The target is Kelch-like protein 21 from Folsomia candida: MFASETKENVERRVVVKDVEKGVMELMLGYMYCGEVTVLPDLLNLIDLYKAAHKYCMVPLRIWCAYQLAENYLNCDNVLELWSLAKTYEETGLMEETKRFMKAGKRQVFQDLELYLEFNKIFPDLMHELFLQ

The starting binder is a nanobody, numbered sequentially along its chain: QVQLVESGGGLVQAGGSLRLSCAASGRTSNIYMMGWFRQAPGKERDIVAAIFVLTGIPYYADSVKGRFTISRDNAKNTVYLQMNSLKPEDTAVYYCNARLGRRSSSADRRSWGQGTQVTVSS

Computed backbone of the complex, before any changes:
Amino acid sequence: MFASETKENVERRVVVKDVEKGVMELMLGYMYCGEVTVLPDLLNLIDLYKAAHKYCMVPLRIWCAYQLAENYLNCDNVLELWSLAKTYEETGLMEETKRFMKAGKRQVFQDLELYLEFNKIFPDLMHELFLQ
Amino acid sequence: QVQLVESGGGLVQAGGSLRLSCAASGRTSNIYMMGWFRQAPGKERDIVAAIFVLTGIPYYADSVKGRFTISRDNAKNTVYLQMNSLKPEDTAVYYCNARLGRRSSSADRRSWGQGTQVTVSS
């Protein structure tokens, strides 16, 4: 519990325990400067998103989700980013990834075997994309 | 261009545990999903568990939820399947699978290991 410490002090200690140094530096820069000054690569951006969600840093979380959609979303990662958005209930990213898949579903699901396997894994998504 | 090497199979009594490993080597940067499939004698190969590489988000078949855990070691390009509370119906050859992004040729979009036998005795 945090009874003897400020919320900010507890958050900094928890961040140090739970994140890699590179992500921690991005979070600390945001906390002290109000912005992330360099767009992280895709892996670090995903890790920063998860950390922002975990520690309830809402403006940072929204910024990360926006950057994922605007600067990284493509045919190769759209299913994974949709899954991320679904898992973390990130409505804006979920809708952007679904819109992307609807617009390019032949390119995303061109392999019949891939479609059949994803229909077993994500039947509700496949129903929405192909039957609406 | 991706090679998968499985290990950790074997014989175990019902209720026991095994941990499967799958090490990926080669051009692994294009892998977006890794997973485990199994094939029992006389049955089709079916999915067991999968994990997205970048996010680490897992999927499980209903028959193994709560008993099996898939995880990934980013530093080693290795996926694990922790199998607990094993039942005789889990007996199968377990295959590691990697799915590569569209930028790979279609012949290279899936890579399979050679399989590891899991046998659960009653």

Every structure and every change in binding here is predicted, not measured.

The first mutant combines Y32F in CDR1 with T55V in CDR2. The binder's Tyr32 only grazes the target, while Thr55 lies against target Ile46, Glu80 and Leu84 and hydrogen-bonds to Glu80. The pair is predicted to improve binding and becomes the parent sequence. Phe32 settles against target Glu80 and Leu114, and Val55 keeps threonine's packing and its backbone bonds to target Lys50 and Glu80. Each swap removes a hydroxyl, which probably suits these partly greasy surroundings.

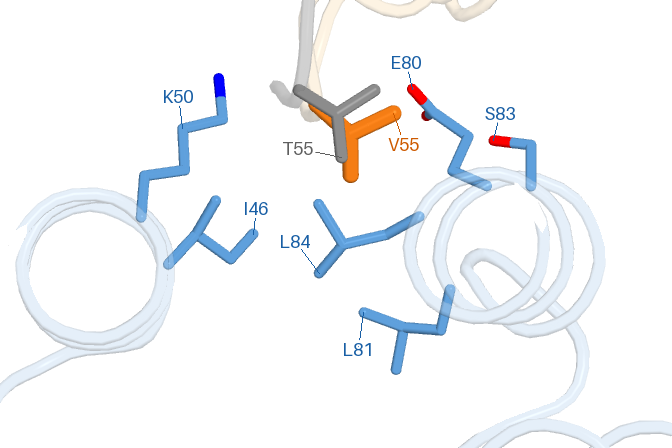
T55V near target Ile46, Glu80 and Leu84, with the old side chain gray, the new one orange and target residues blue. Here and below, any dashes link polar atoms that lie close in one sampled model; a bond that most other predictions lack is treated as absent in the text.

In CDR3, R102P replaces an arginine that now just brushes target Asp76, and R110S removes one that forms salt bridges with target Glu113 and Glu117. This mutant is predicted to bind more tightly, and both swaps are kept. Pro102 rests on target Val108 and makes a backbone hydrogen bond to Gln110, while Ser110 hardly reaches Glu113. Proline may steady the loop, and Arg110's salt bridges appear dispensable.

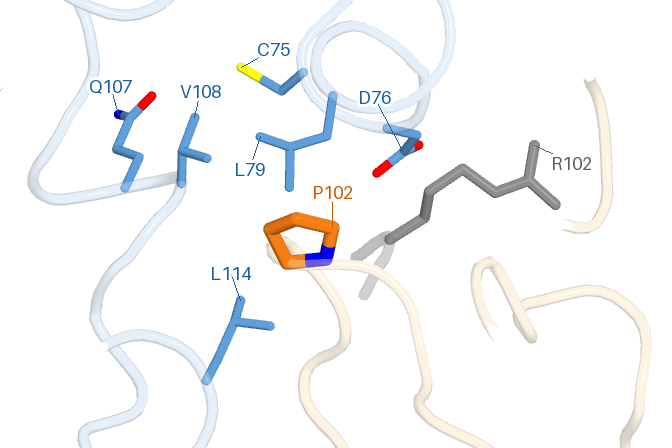
R102P near target Asp76 and Val108, with the old binder laid onto the new pose.

L54R and V55K put positive charges into CDR2, where the binder's Leu54 touches target Leu42, Ile46 and Glu80, and Val55 touches Ile46, Glu80 and Leu84. The predicted effect is strongly negative. Arg54 and Lys55 do find salt bridges, to target Glu80 and Asp47 respectively, but the binder shifts, and its Phe32 and Met33 lose contacts. The new ion pairs seem a poor trade for a close hydrophobic fit.

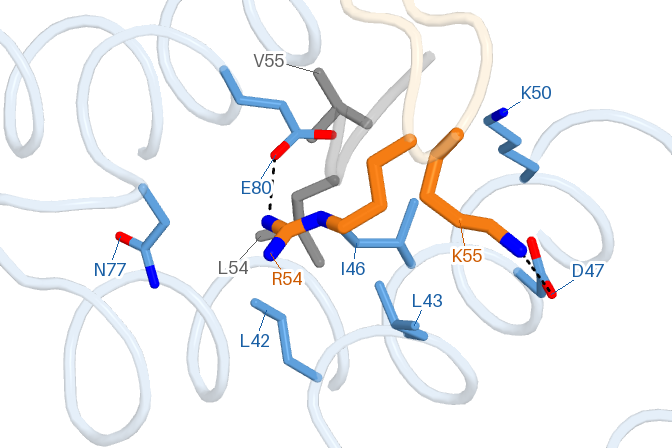
L54R and V55K among target Leu42, Leu43, Ile46, Asp47 and Glu80.

S110D alone changes the binder serine that skims target Glu113. It is predicted to bind much more weakly. Asp110 makes no lasting contact, and the binder also loses Arg99's salt bridge to target Asp111 and Pro102's contact with Val108. Repulsion is the likely cause: this acidic stretch of the target accommodates arginine or serine here, but apparently not another carboxylate.

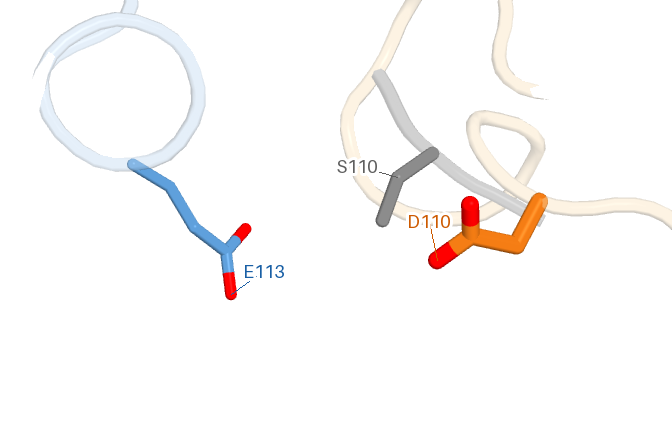
S110D beside target Glu113.

V55T returns threonine to the binder position that touches target Ile46, Glu80 and Leu84, and I57V trims an isoleucine lying on target Leu84 and Thr87. Together they are predicted to impair binding. Thr55 keeps the backbone bonds but loses Ile46, while Val57 holds the old contacts and adds target Ser83. With the first mutant, this hints that position 55 prefers a nonpolar side chain, though neither isolates that swap.

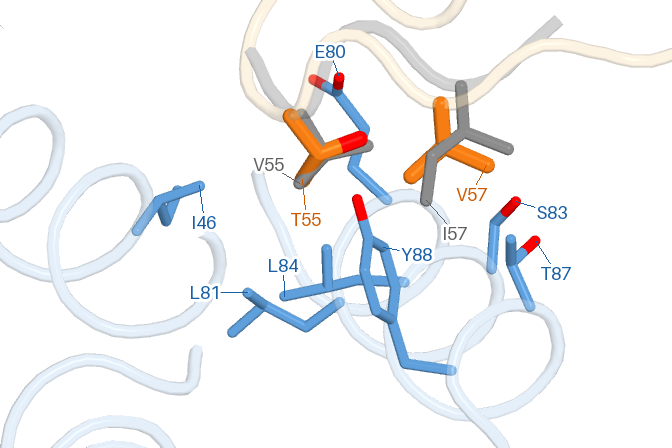
V55T and I57V near target Ile46, Glu80, Leu84 and Thr87.

I57Q changes the same binder isoleucine over target Leu84 and Thr87, while Y59V shrinks a tyrosine that leans on target Ile121 and Phe122. The mutant is predicted to bind far worse. Gln57 hydrogen-bonds to Thr87 but lets go of Leu84, and Val59 still reaches both of tyrosine's partners. Less hydrophobic cover on the target is a plausible cost of either swap.

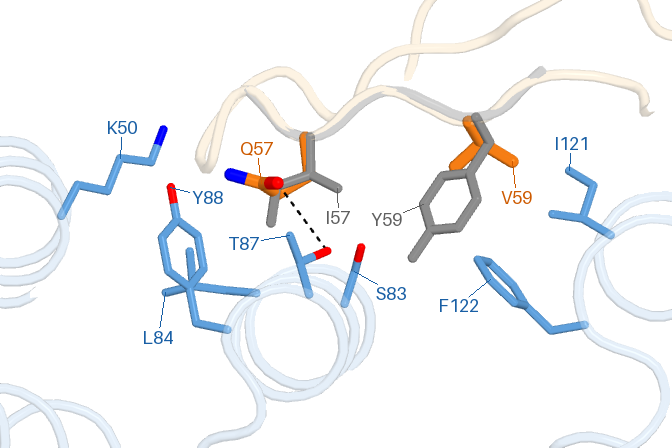
I57Q and Y59V with target Leu84, Thr87, Ile121 and Phe122.

R99Q and R109Q neutralize two CDR3 arginines. Arg99 forms salt bridges with target Asp111, Glu113 and Glu117 and touches Leu114, while Arg109 rests against Asp111. The change is computed to be highly unfavorable. Gln99 retains only Leu114, and Gln109 scarcely meets Asp111. Losing Arg99's hold on the acidic cluster is the likeliest explanation, although the swaps are not tested separately.

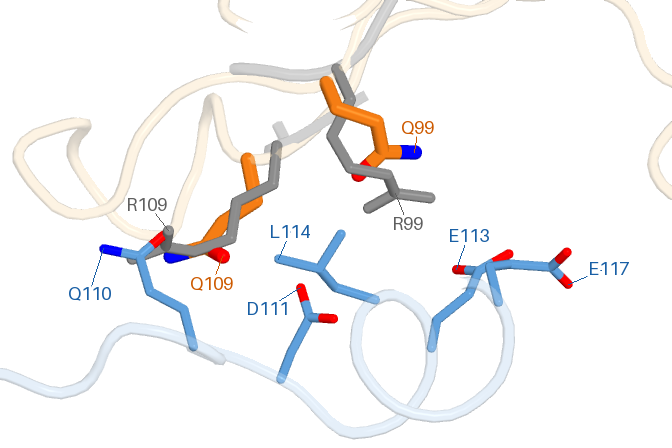
R99Q and R109Q facing target Asp111, Glu113, Leu114 and Glu117.

L54D comes paired with V55T, altering the CDR2 residues that together cover target Leu42, Ile46, Glu80 and Leu84. Binding is predicted to be much worse, and the binder cannot be placed reliably, so there are no new contacts to read. Threonine was compatible with the starting pose, so suspicion falls on the binder's Asp54, which would bring a negative charge against hydrophobic side chains and target Glu80.

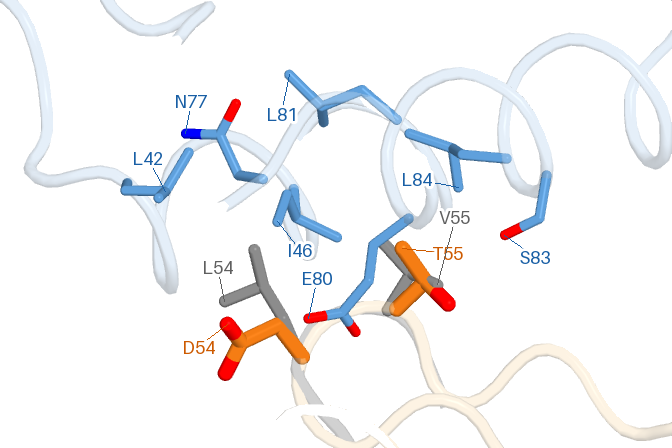
L54D and V55T near target Leu42, Ile46, Glu80 and Leu84, with the mutant laid onto the parent's pose.

Y59L replaces the binder's ring on target Ile121 and Phe122, and R103N replaces a CDR3 arginine touching target Cys75. Predicted binding is essentially unchanged, so the parent sequence stays. Leu59 keeps tyrosine's partners, and Asn103 hydrogen-bonds to target Asp76 through both backbone and side chain. However, the binder's Met33 and Phe52 lose some packing, so gains and losses may cancel.

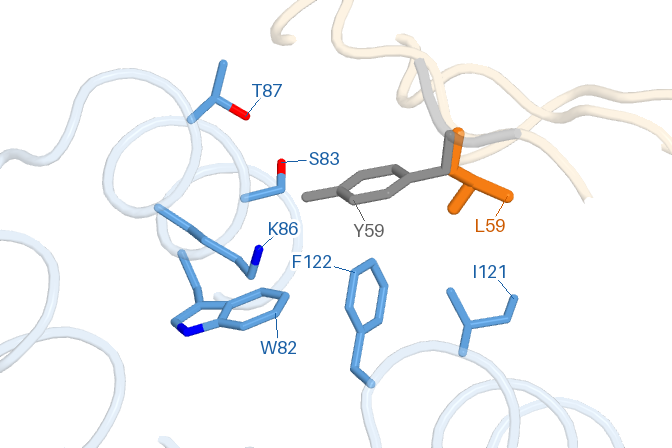
Y59L beside target Ile121 and Phe122.

L54Y puts a ring in place of the binder leucine on target Leu42, Ile46 and Glu80, and R99G removes the side chain that pairs with target Asp111, Glu113 and Glu117. The mutant is predicted to bind far more weakly. Tyr54 trades Ile46 for Leu43, Gly99 holds nothing steadily, and the binder's Phe32 slips off target Leu79 and Glu80. The missing salt bridges could explain much of this, in line with the R99Q mutant, so tyrosine's own effect is unclear.

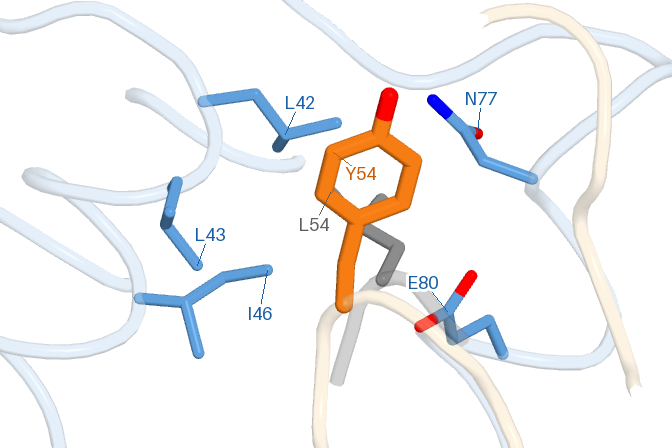
L54Y among target Leu42, Leu43, Ile46 and Glu80.

V53I enlarges a CDR2 residue whose backbone bonds to target Glu80, and P102L replaces the binder proline that touches target Val108 and bonds to Gln110. The predicted effect is negative. Ile53 keeps its backbone bond and adds nothing. Leu102 reaches target Cys75 as well as Val108 but loses the Gln110 bond, perhaps because the loop is freer without proline.

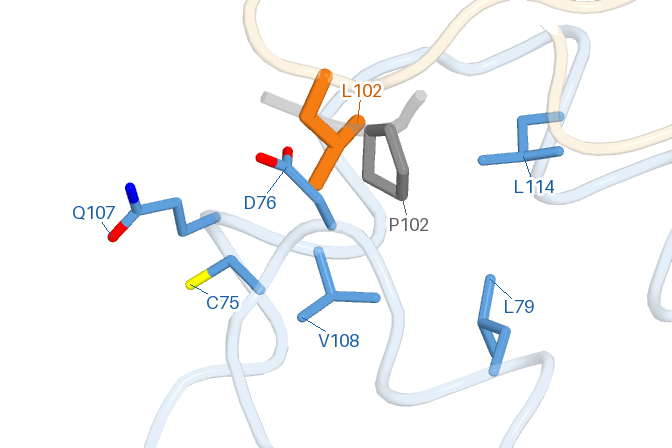
P102L near target Cys75 and Val108.

F32R exchanges the binder ring lying on target Leu79, Glu80 and Leu114 for a charged side chain, and V53Y adds bulk where the backbone meets target Glu80. The pair is predicted to impair binding severely. Arg32 turns to target Asp76, hydrogen-bonding to its backbone and abandoning all of phenylalanine's partners, while Tyr53 makes only the existing backbone bond. Uncovering the target's leucines probably costs more than the new bond returns.

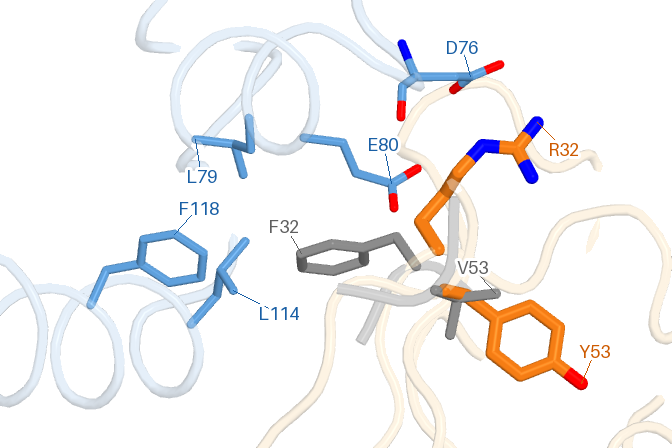
F32R and V53Y near target Asp76, Leu79, Glu80 and Leu114.

Y59W enlarges the binder's ring on target Ile121 and Phe122, and R109N shortens the arginine against target Asp111. This mutant is predicted to bind better and becomes the parent sequence. Trp59 keeps the packing and adds a hydrogen bond to the backbone of Ile121, while Asn109 hydrogen-bonds to Asp111. Tryptophan's broad face and ring NH seem well suited to this spot, though either swap could supply the gain.

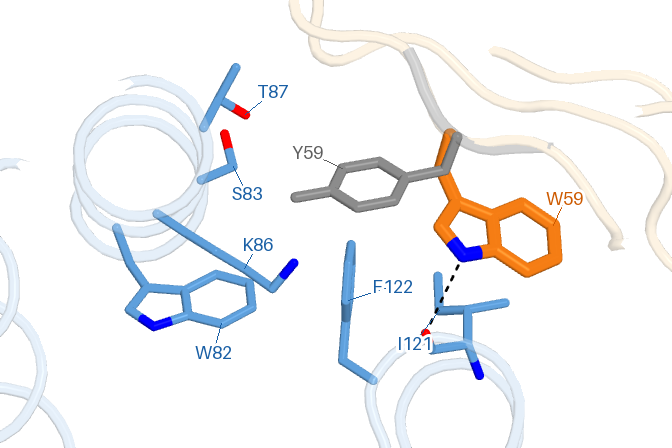
Y59W beside target Ile121 and Phe122.

S105T adds a methyl group to a CDR3 serine in only glancing contact with target Gln110. The predicted effect is neutral, and the swap is not kept. Thr105 has no consistent partner on the target, suggesting that this position lies at the fringe of the interface.

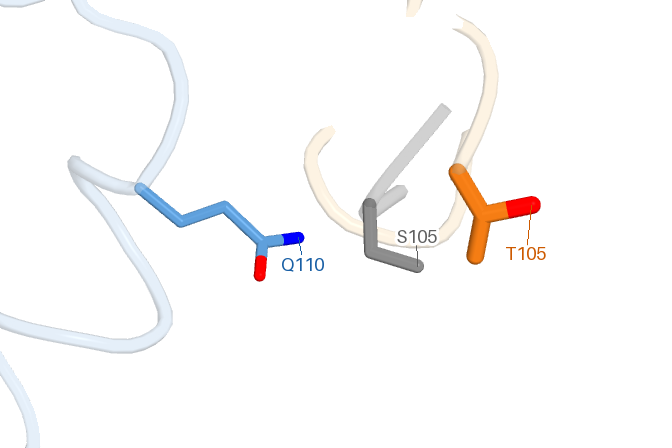
S105T near target Gln110.

W59Y undoes the tryptophan that touches target Ile121 and Phe122 and bonds to Ile121's backbone, while P102S replaces the binder proline on target Val108. The combination is computed to be very unfavorable. Tyr59 keeps only its packing against Ile121, and Ser102 leaves Val108 for a backbone bond to target Asp76. Both positions lose nonpolar contact, and serine may also loosen CDR3.

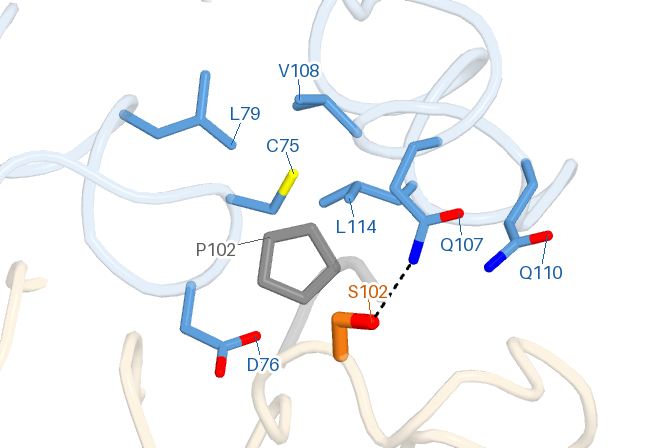
P102S near target Asp76 and Val108.

R103S alone shortens a binder arginine that, in the current parent sequence, forms a salt bridge with target Asp76. It is predicted to bind more tightly and is kept. Ser103 hydrogen-bonds to Asp76 through backbone and side chain, and neighboring Pro102 moves from target Val108 to Cys75, Gln107 and Gln110. A short polar residue probably lets the loop sit closer. Asparagine made similar bonds earlier with no net gain, but it came paired with Y59L.

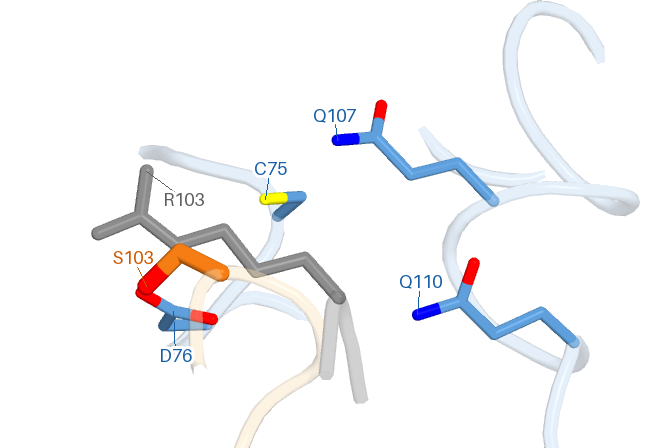
R103S near target Cys75, Asp76, Gln107 and Gln110.

That mutant is the best design overall. It carries Y32F, T55V, Y59W, R102P, R103S, R109N and R110S, and is predicted to bind far better than the start, with a confidently modelled interface.

Its sequence is: QVQLVESGGGLVQAGGSLRLSCAASGRTSNIFMMGWFRQAPGKERDIVAAIFVLVGIPWYADSVKGRFTISRDNAKNTVYLQMNSLKPEDTAVYYCNARLGPSSSSADNSSWGQGTQVTVSS

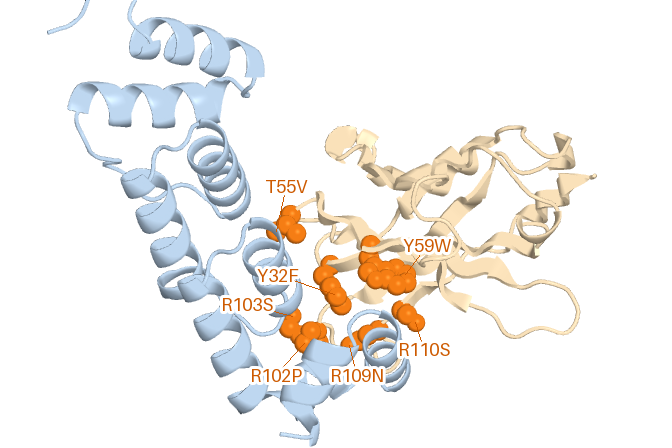
The final complex, with the target pale blue, the binder pale orange and the side chains that differ from the start as orange spheres.

For this target, the predictions favor hydrophobic side chains across CDR1 and CDR2, though most of the evidence comes from paired swaps. The binder's Leu54, Val55 and Ile57 cover target Leu42, Ile46, Leu84 and Thr87, while the loop's backbone bonds to target Glu80 and Lys50. Aromatic rings serve nearby: binder Phe32 on target Leu79 and Leu114, the unchanged Phe52 on Leu79, Phe118 and Phe122, and Trp59 on Ile121 and Phe122.

In CDR3, the predictions favor one well-placed positive charge, Arg99, facing target Glu113 and Glu117, along with proline at binder position 102 and small neutral hydrogen-bonding residues at 103 and 110, for target Asp76 and Glu113. They disfavor charged or polar replacements at binder positions 32, 54, 55 and 57, the loss of Arg99 or Pro102, and an acid at 110. Extra bulk at 53 shows no benefit, and mutants that gain a salt bridge or hydrogen bond while giving up hydrophobic packing tend to be predicted to bind more weakly.